The site on this F-box associated domain-containing protein poses a mixed chemical problem. Its strands and loops present aromatic and aliphatic side chains among polar backbone groups, so a binder has to cover a greasy surface without stranding atoms that would otherwise hydrogen-bond to water.

Target sequence: MLISKRCVNECVVDDVLYSHDRVMNTLRAYDPNQKSWRVVEGVEELLARTICSDWSYTVRYGGNLALLFRRPGEIWCAEISLERRLGGEIWGKLSGVIRF

Starting helical minibinder, 94 residues: MEKRYKKLKKEVKKAYKYYKNKVSSSFIEYIFDHFRYLLDKMEKYIKKAKNAKSKKDKKFYEEKLKILLDLVEGFFENYKEYLKLIEKEKEKNN

Structure prediction before any mutation:
């Protein structure tokens, strides 16, 4: 994995490392105790909207995760709340979109 | 907000100057281009807020600027931590 992709596509929220895999177009959460990545469920439609962007950033925002990405003539910020469910699944929910 | 913007712009420039001699320059150029793009957007919102003719419009631009500042400050802090780790790894491999 290129070092530049890691630095712009990763962030930590509530001590969990998240990564937006732009190749597979998935959001993943790393569990250091299990030493494994899990796919964050529930955000597939949102991530589909990032495909045409030439760049995106993943950043912590107010206890949530934010995706910044480019759309024609504007920048989108999609705020994602994260919830750990029974069985160790992590679900994301789009909680807001702001356009710049 | 303009004070926060000017401080952020200065900190980004300072970090670029420091790290460009310590890590890959193509990596620095890539990231700096993105920070420049984001900072340029902030400057435009600052100008729009200053030139707003109504309280509603001024508040709209100030809210957009605040959110963008919060996000980019967070990204910049995350990126600085990452650069420190890269610098440490290069010193170990000397």
């Amino acid at each position: 994995m290129l070092i530049s992709k890691r630095c712009v596509n990763e962030c930590v929220v509530d001590d969990v490392l998240y990564s937006h895999d732009r190749v597979m177009n998935t959001l993943r959460a790393y569990d250091p105790n299990q030493k494994s990545w899990r796919v964050v469920e529930g955000v597939e439609e949102l991530l589909a909207r990032t495909i045409c962007s030439d760049w995106s950033y993943t950043v912590r925002y107010g206890g949530n995760l934010a995706l910044l990405f480019r759309r024609p003539g504007e920048i989108w910020c999609a705020e994602i709340s994260l919830e750990r469910r029974l069985g160790g699944e992590i679900w994301g929910k789009l909680s807001g979109v702001i356009r710049f | 907000m303009e004070k926060r913007y000017k401080k952020l712009k200065k900190e980004v420039k300072k970090a670029y100057k420091y790290y460009k001699n310590k890590v890959s320059s193509s990596f620095i150029e890539y990231i700096f281009d993105h920070f420049r793009y984001l900072l340029d957007k902030m400057e435009k919102y600052i100008k729009k807020a200053k030139n707003a003719k109504s309280k509603k419009d001024k508040k709209f631009y100030e809210e957009k600027l605040k959110i963008l500042l919060d996000l980019v400050e967070g990204f910049f802090e995350n990126y600085k931590e990452y650069l420190k780790l890269i610098e440490k790894e290069k010193e170990k491999n000397n």

All structures and shifts in binding here are computed predictions, and none has been checked by experiment. Each step makes replacements in the parent sequence, the best binder up to that point.

## Step 1: positions 27 and 67

Phe27→Tyr/Ile67→Val leaves predicted binding about unchanged, and the parent sequence stays. Val67 still meets target Ile98 and Phe100, suggesting that the missing methyl matters little. Tyr27 only grazes target Ser4, whereas phenylalanine rests against Ser4 and Cys7.

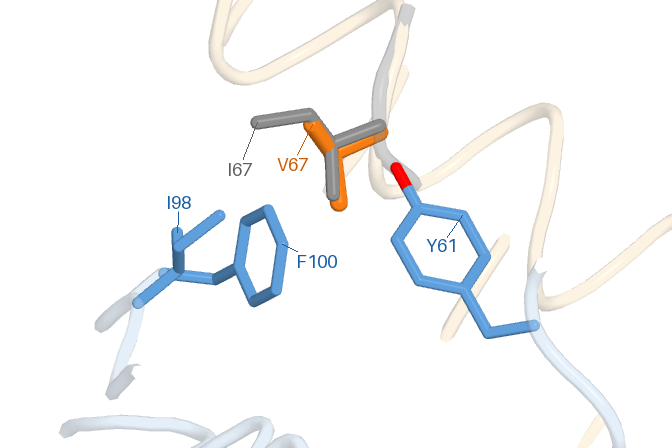
Ile67→Val beside target Tyr61, Ile98 and Phe100, with the old side chain gray, the new one orange and target residues blue. Only one of the repeated predictions is pictured each time, with dashes for its possible hydrogen bonds; some don't hold up in repeat predictions, and the text doesn't count them.

## Step 2: positions 64 and 70

Lys64→Tyr/Asp70→Phe is predicted to be harmful and is dropped. Lys64 lies against target Ile98 and Phe100 and hydrogen-bonds to the Arg99 backbone, while Asp70 skims target Tyr61. The variant cannot be placed reliably, so loss of the lysine's bond is only a possible cause.

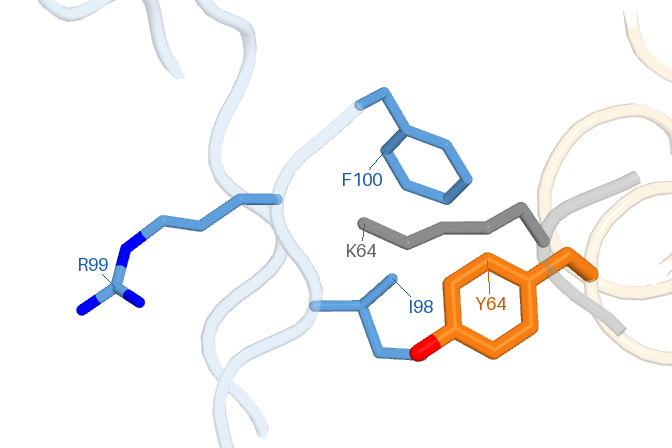
Lys64→Tyr near target Ile98, Arg99 and Phe100.

## Step 3: positions 37 and 45

With Tyr37→His/Tyr45→Gln, predicted binding is reduced, and neither replacement is kept. Tyr37 covers target Trp55 and Ile75, and Tyr45 covers target Phe100. Smaller, more polar side chains may shield these groups poorly, though no dependable complex emerges to show it.

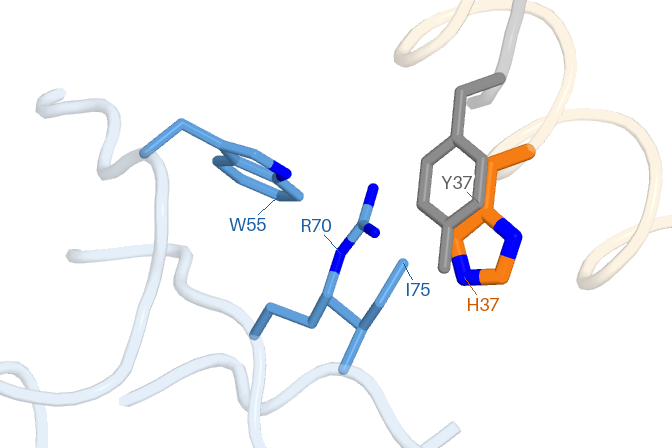
Tyr37→His with target Trp55, Arg70 and Ile75.

## Step 4: positions 67 and 75

Ile67→Thr/Phe75→Leu is predicted to boost binding and enters the parent sequence. Thr67 keeps target Phe100 but gives up Ile98, and Leu75 keeps target Tyr57 but gives up Val8, which binder Tyr79 now reaches. Contacts are mostly lost, so they do not readily explain the gain.

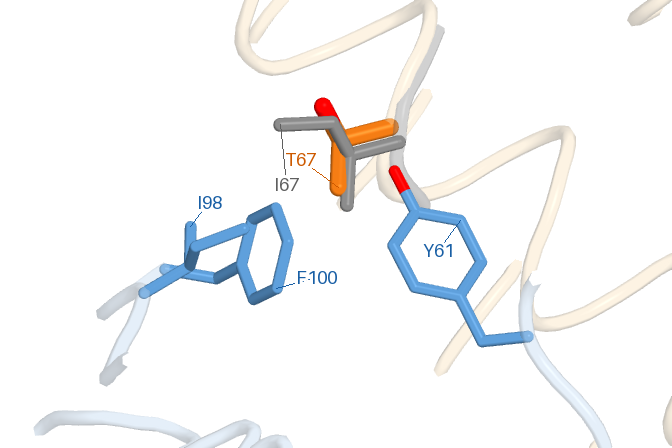
Ile67→Thr beside target Tyr61, Ile98 and Phe100.

## Step 5: positions 34 and 78

His34→Arg/Asn78→Glu is predicted to diminish binding and is set aside. Arg34 stays against target Trp55 and Tyr57 but lacks the histidine's hydrogen bond to Tyr57. Glu78, like asparagine, makes only glancing contact, but brings a negative charge near target Glu10. Either change could be responsible.

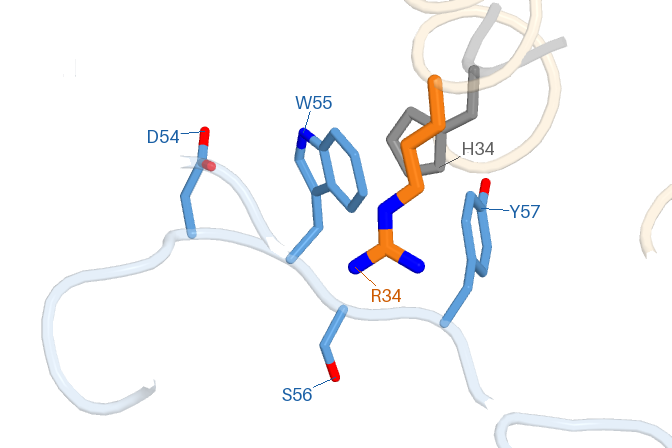
His34→Arg near target Asp54, Trp55 and Tyr57.

## Step 6: positions 30, 37 and 60

Tyr30→Asp/Tyr37→Phe/Phe60→Tyr is predicted to be helpful, and all three carry forward. Phe37 retains target Ile75 while letting go of Trp55 and Arg70, and neither Asp30 nor Tyr60 has a lasting contact. Binder Leu75 gains target Val59, but the source of the benefit remains unclear.

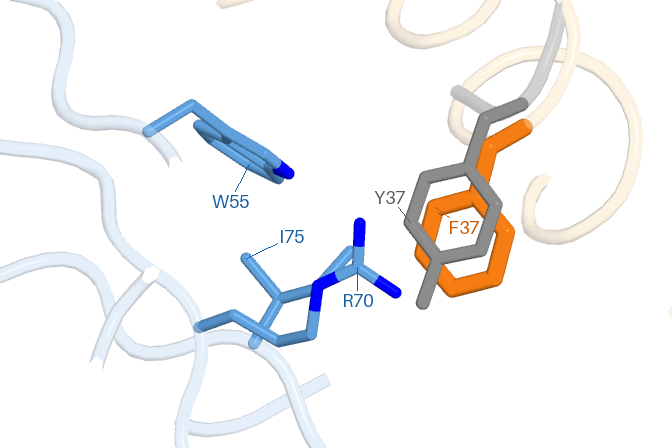
Tyr37→Phe with target Trp55, Arg70 and Ile75.

## Step 7: positions 34, 68 and 70

After His34→Tyr/Leu68→Tyr/Asp70→Asn, predicted binding is sharply reduced, and the parent sequence stands. There, His34 hydrogen-bonds to target Tyr57 and binder Leu68 touches target Phe100. The larger tyrosines may not fit these spaces, although the variant gives no trustworthy structure to inspect.

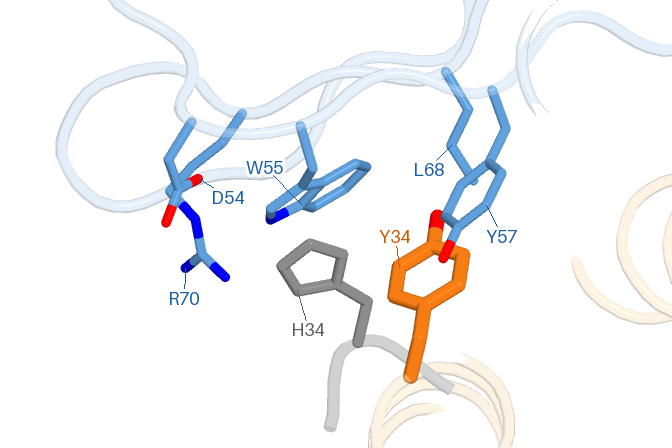
His34→Tyr near target Trp55, Tyr57 and Arg70.

## Step 8: positions 45 and 75

Tyr45→Phe/Leu75→Glu is predicted to be very harmful and is discarded. Phe45 preserves the ring that meets target Phe100, whereas Glu75 puts a charge where leucine contacts target Tyr57 and Val59. Burying a carboxylate seems the likelier cost, but the binder's placement is uncertain.

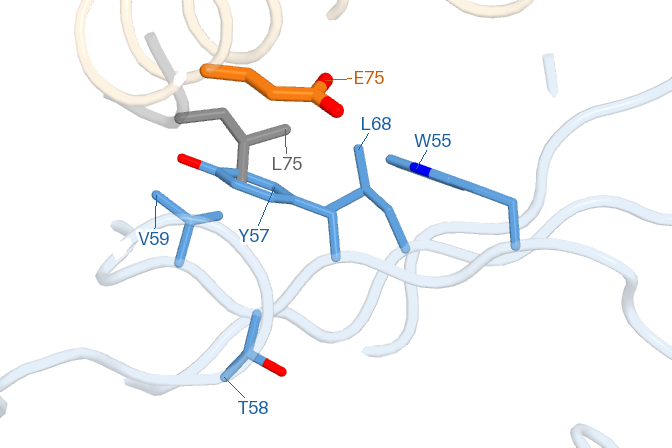
Leu75→Glu among target Tyr57, Val59 and Leu68.

## Step 9: positions 67 and 71

Thr67→Leu/Leu71→Val greatly reduces predicted binding and is not retained. Leu71 spans target Tyr61, Leu68, Cys77 and Phe100, and the shorter valine misses the last two. Leu67 adds target Ile98, apparently too little to offset an underfilled hydrophobic patch.

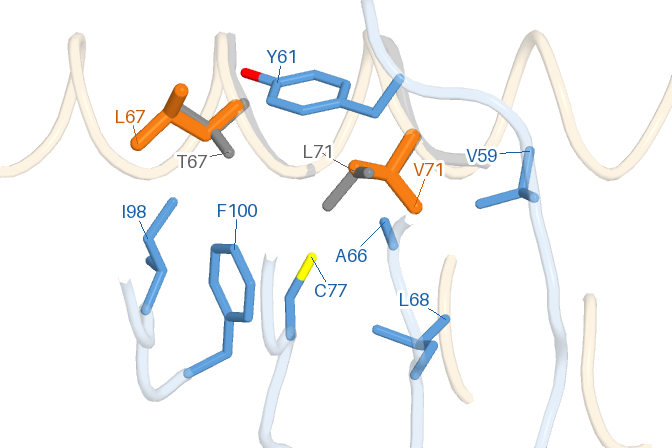
Leu71→Val and Thr67→Leu with target Tyr61, Leu68, Cys77, Ile98 and Phe100.

## Step 10: positions 79 and 85

With Tyr79→Gln/Leu85→Ile, predicted binding is improved, giving a new parent sequence. Gln79 keeps the tyrosine's contact with target Val8, adds a hydrogen bond to its backbone and reaches target Tyr57. Position 85 has no persistent contact before or after, so the amide is the more plausible contributor.

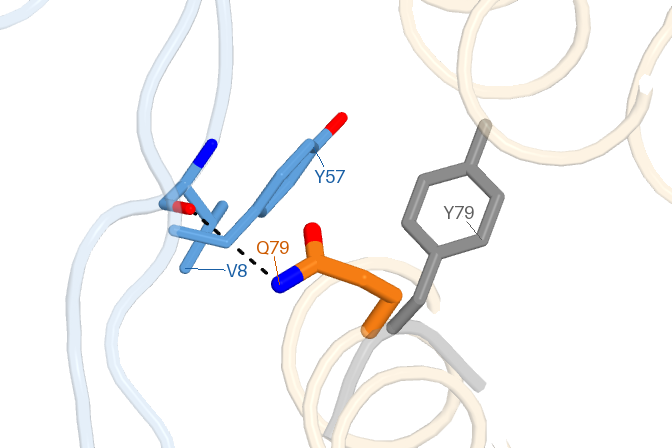
Tyr79→Gln beside target Val8 and Tyr57.

## Step 11: positions 30, 38 and 75

Asp30→Asn/Leu38→Val/Leu75→Glu is predicted to diminish binding severely and is dropped. Positions 30 and 38 have little or no contact either way. Glu75 still meets target Tyr57, but binder His34 and Gln79 both lose their hydrogen bonds. As in step 8, glutamate is suspect, though it is never tried alone.

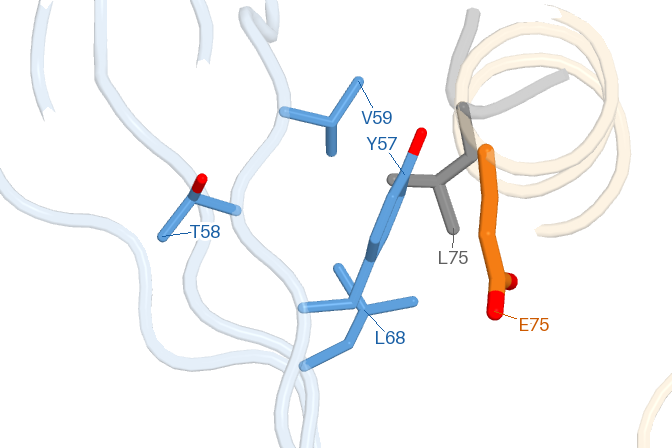
Leu75→Glu near target Tyr57, Thr58 and Val59.

## Step 12: positions 31, 34 and 45

Ile31→Met/His34→Tyr/Tyr45→Asp is predicted to be strongly harmful, and none is kept. Ile31 only brushes target Tyr57, but the other replacements remove that residue's histidine partner and swap a ring beside target Phe100 for a charge. Both may matter, though no reliable bound arrangement is found.

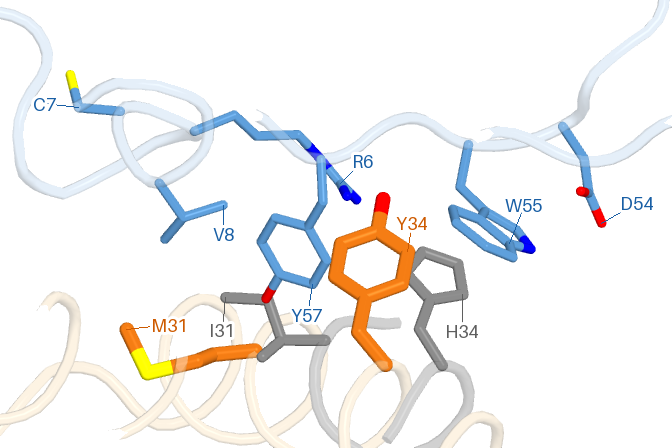
His34→Tyr and Ile31→Met with target Val8, Trp55 and Tyr57.

## Step 13: positions 29 and 70

Glu29→Arg/Asp70→Ile is predicted to be harmless, without displacing the parent sequence. Position 29 stays out of steady contact. Ile70 settles against target Tyr61, which aspartate hardly reaches, while binder Thr67 loses target Ile98. The two shifts may cancel.

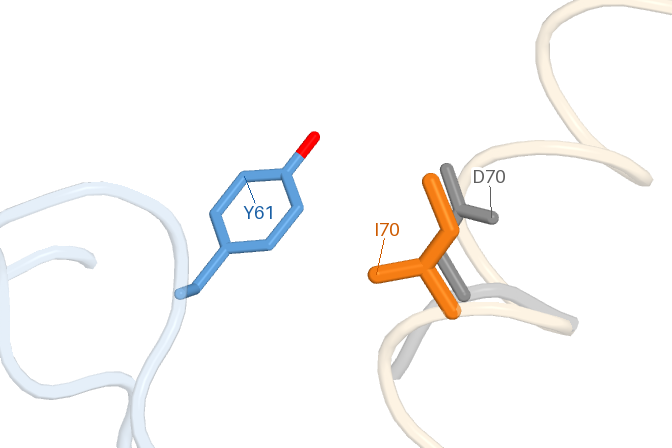
Asp70→Ile beside target Tyr61.

## Step 14: positions 75, 79 and 82

With Leu75→Phe/Gln79→Leu/Tyr82→Leu, predicted binding is much reduced, and the set is discarded. Leu79 cannot make the glutamine's hydrogen bond to the backbone of target Val8, and position 82 moves from target Val8 to Cys7. Phe75 picks up Val8, but nonpolar contact seems a poor substitute for that bond.

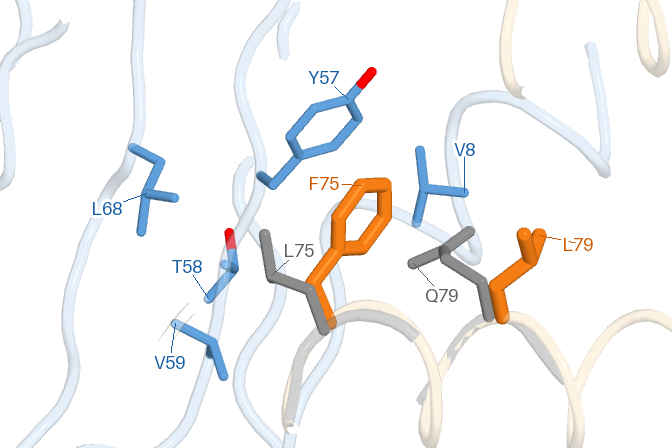
Leu75→Phe and Gln79→Leu near target Val8, Tyr57 and Val59.

## Step 15: positions 37, 78 and 79

Phe37→Val/Asn78→Trp/Gln79→Phe is predicted to diminish binding greatly and goes no further. Val37 loses the ring's hold on target Trp55 and Ile75, Trp78 merely grazes target Arg6, and Phe79 forfeits the glutamine's contacts, including its backbone bond. Losses on both binder helices probably add up.

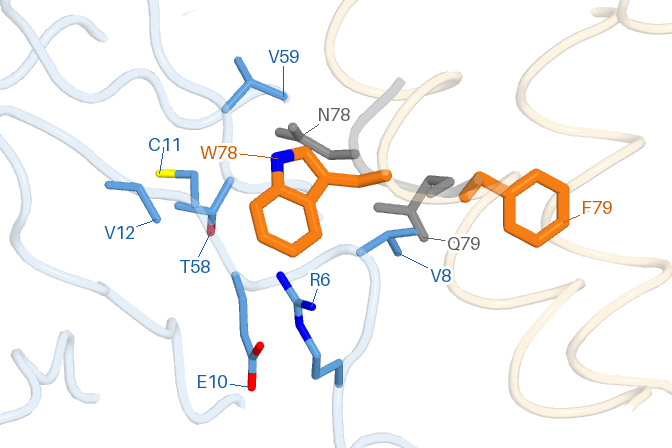
Asn78→Trp and Gln79→Phe with target Arg6, Val8 and Glu10.

## Step 16: positions 27, 74 and 79

Phe27→Glu/Gly74→Asn/Gln79→Lys leaves predicted binding essentially unchanged, so the parent sequence remains. Lys79 reproduces the glutamine's bond to the backbone of target Val8, suggesting that a flexible donor is what counts. Asn74 gains a bond to the backbone of target Arg60, perhaps offset as Glu27 draws away from Val8.

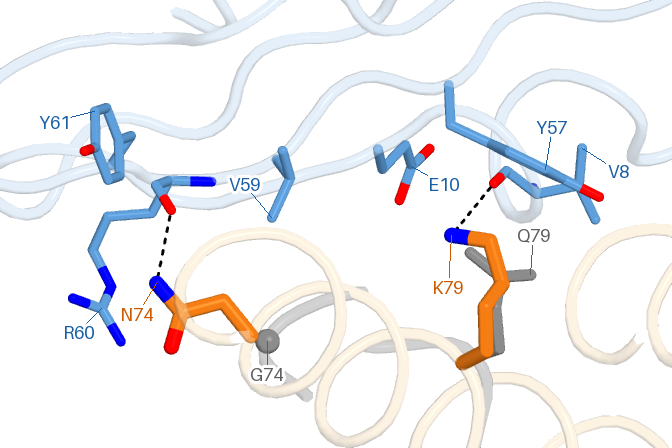
Gln79→Lys and Gly74→Asn near target Val8, Tyr57 and Arg60.

## Step 17: positions 38 and 75

Leu38→Phe/Leu75→Asn is predicted to boost binding, and both join the parent sequence. Phe38 presses against target Trp55, Tyr57 and Ile75, a surface that leucine scarcely reaches. The uncharged Asn75 contacts target Tyr57 and Val59, while binder Lys41 and Asn78 gain hydrogen bonds to the backbones of target Gly73 and Thr58, respectively. Better filling by the ring is plausible, but the two replacements are not separated.

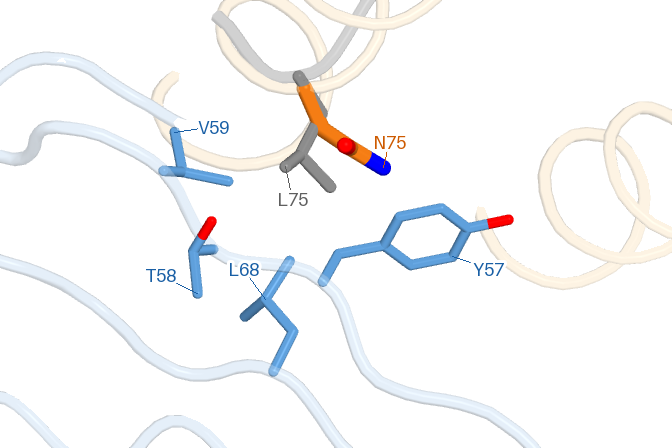
Leu75→Asn among target Tyr57, Thr58, Val59 and Leu68.

## Step 18: positions 71 and 85

Leu71→Lys/Ile85→Asp is predicted to be highly harmful and is rejected. Leu71 sits among target Tyr61, Leu68, Cys77 and Phe100, and Ile85 by now touches target Ile3 and Arg6. The variant has no convincing placement, but charging these nonpolar contacts is likely costly, especially at 71.

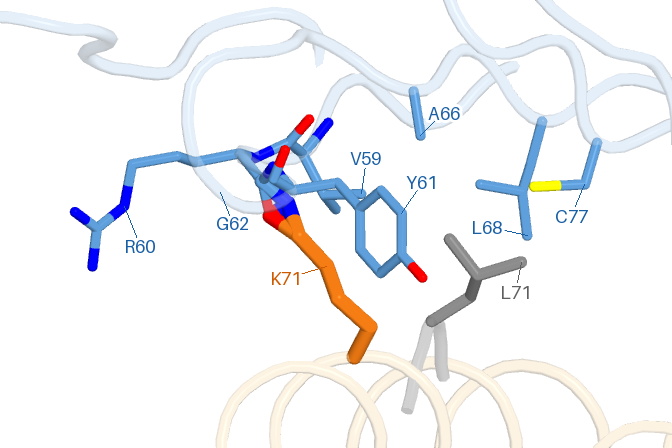
Leu71→Lys near target Tyr61, Leu68 and Cys77.

## The resulting binder

The best design overall comes from step 17, with predicted binding far better than at the start. It carries Tyr30→Asp/Tyr37→Phe/Leu38→Phe/Phe60→Tyr/Ile67→Thr/Phe75→Asn/Tyr79→Gln/Leu85→Ile, and its interface is modelled with confidence.

Final sequence: MEKRYKKLKKEVKKAYKYYKNKVSSSFIEDIFDHFRFFLDKMEKYIKKAKNAKSKKDKKYYEEKLKTLLDLVEGNFENQKEYLKIIEKEKEKNN

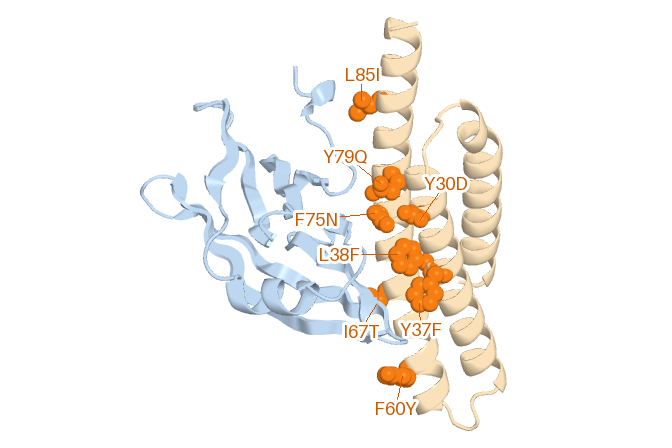
The whole final complex, with the target pale blue, the binder pale orange and side chains that differ from the start as orange spheres.

The predictions favor a binder whose second and third helices cover two nonpolar regions. Leucine at 71 reaches across target Tyr61, Leu68, Cys77 and Phe100, with binder Lys41, Tyr45, Lys64, Thr67 and Leu68 also gathered around that phenylalanine. Aromatic rings at binder positions 37 and 38 together cover target Trp55, Tyr57 and Ile75, while binder Ile31, Tyr82 and Ile85 meet the target's N-terminal segment.

Around these regions, the predictions favor specific polar partners: histidine at 34 for target Tyr57, and glutamine or lysine at 79 for the backbone of target Val8. Binder Lys41, Lys64 and Asn78 supply further bonds to the target backbone. Position 75 does best with a medium-sized, uncharged side chain, either leucine or, alongside Phe38, asparagine.

Because every replacement comes with others, the cautions are inferences. The predictions argue against shortening or charging binder position 71, placing glutamate at 75, enlarging His34, removing the donor at 79, and trading the rings at 37 and 45 for smaller or more polar side chains.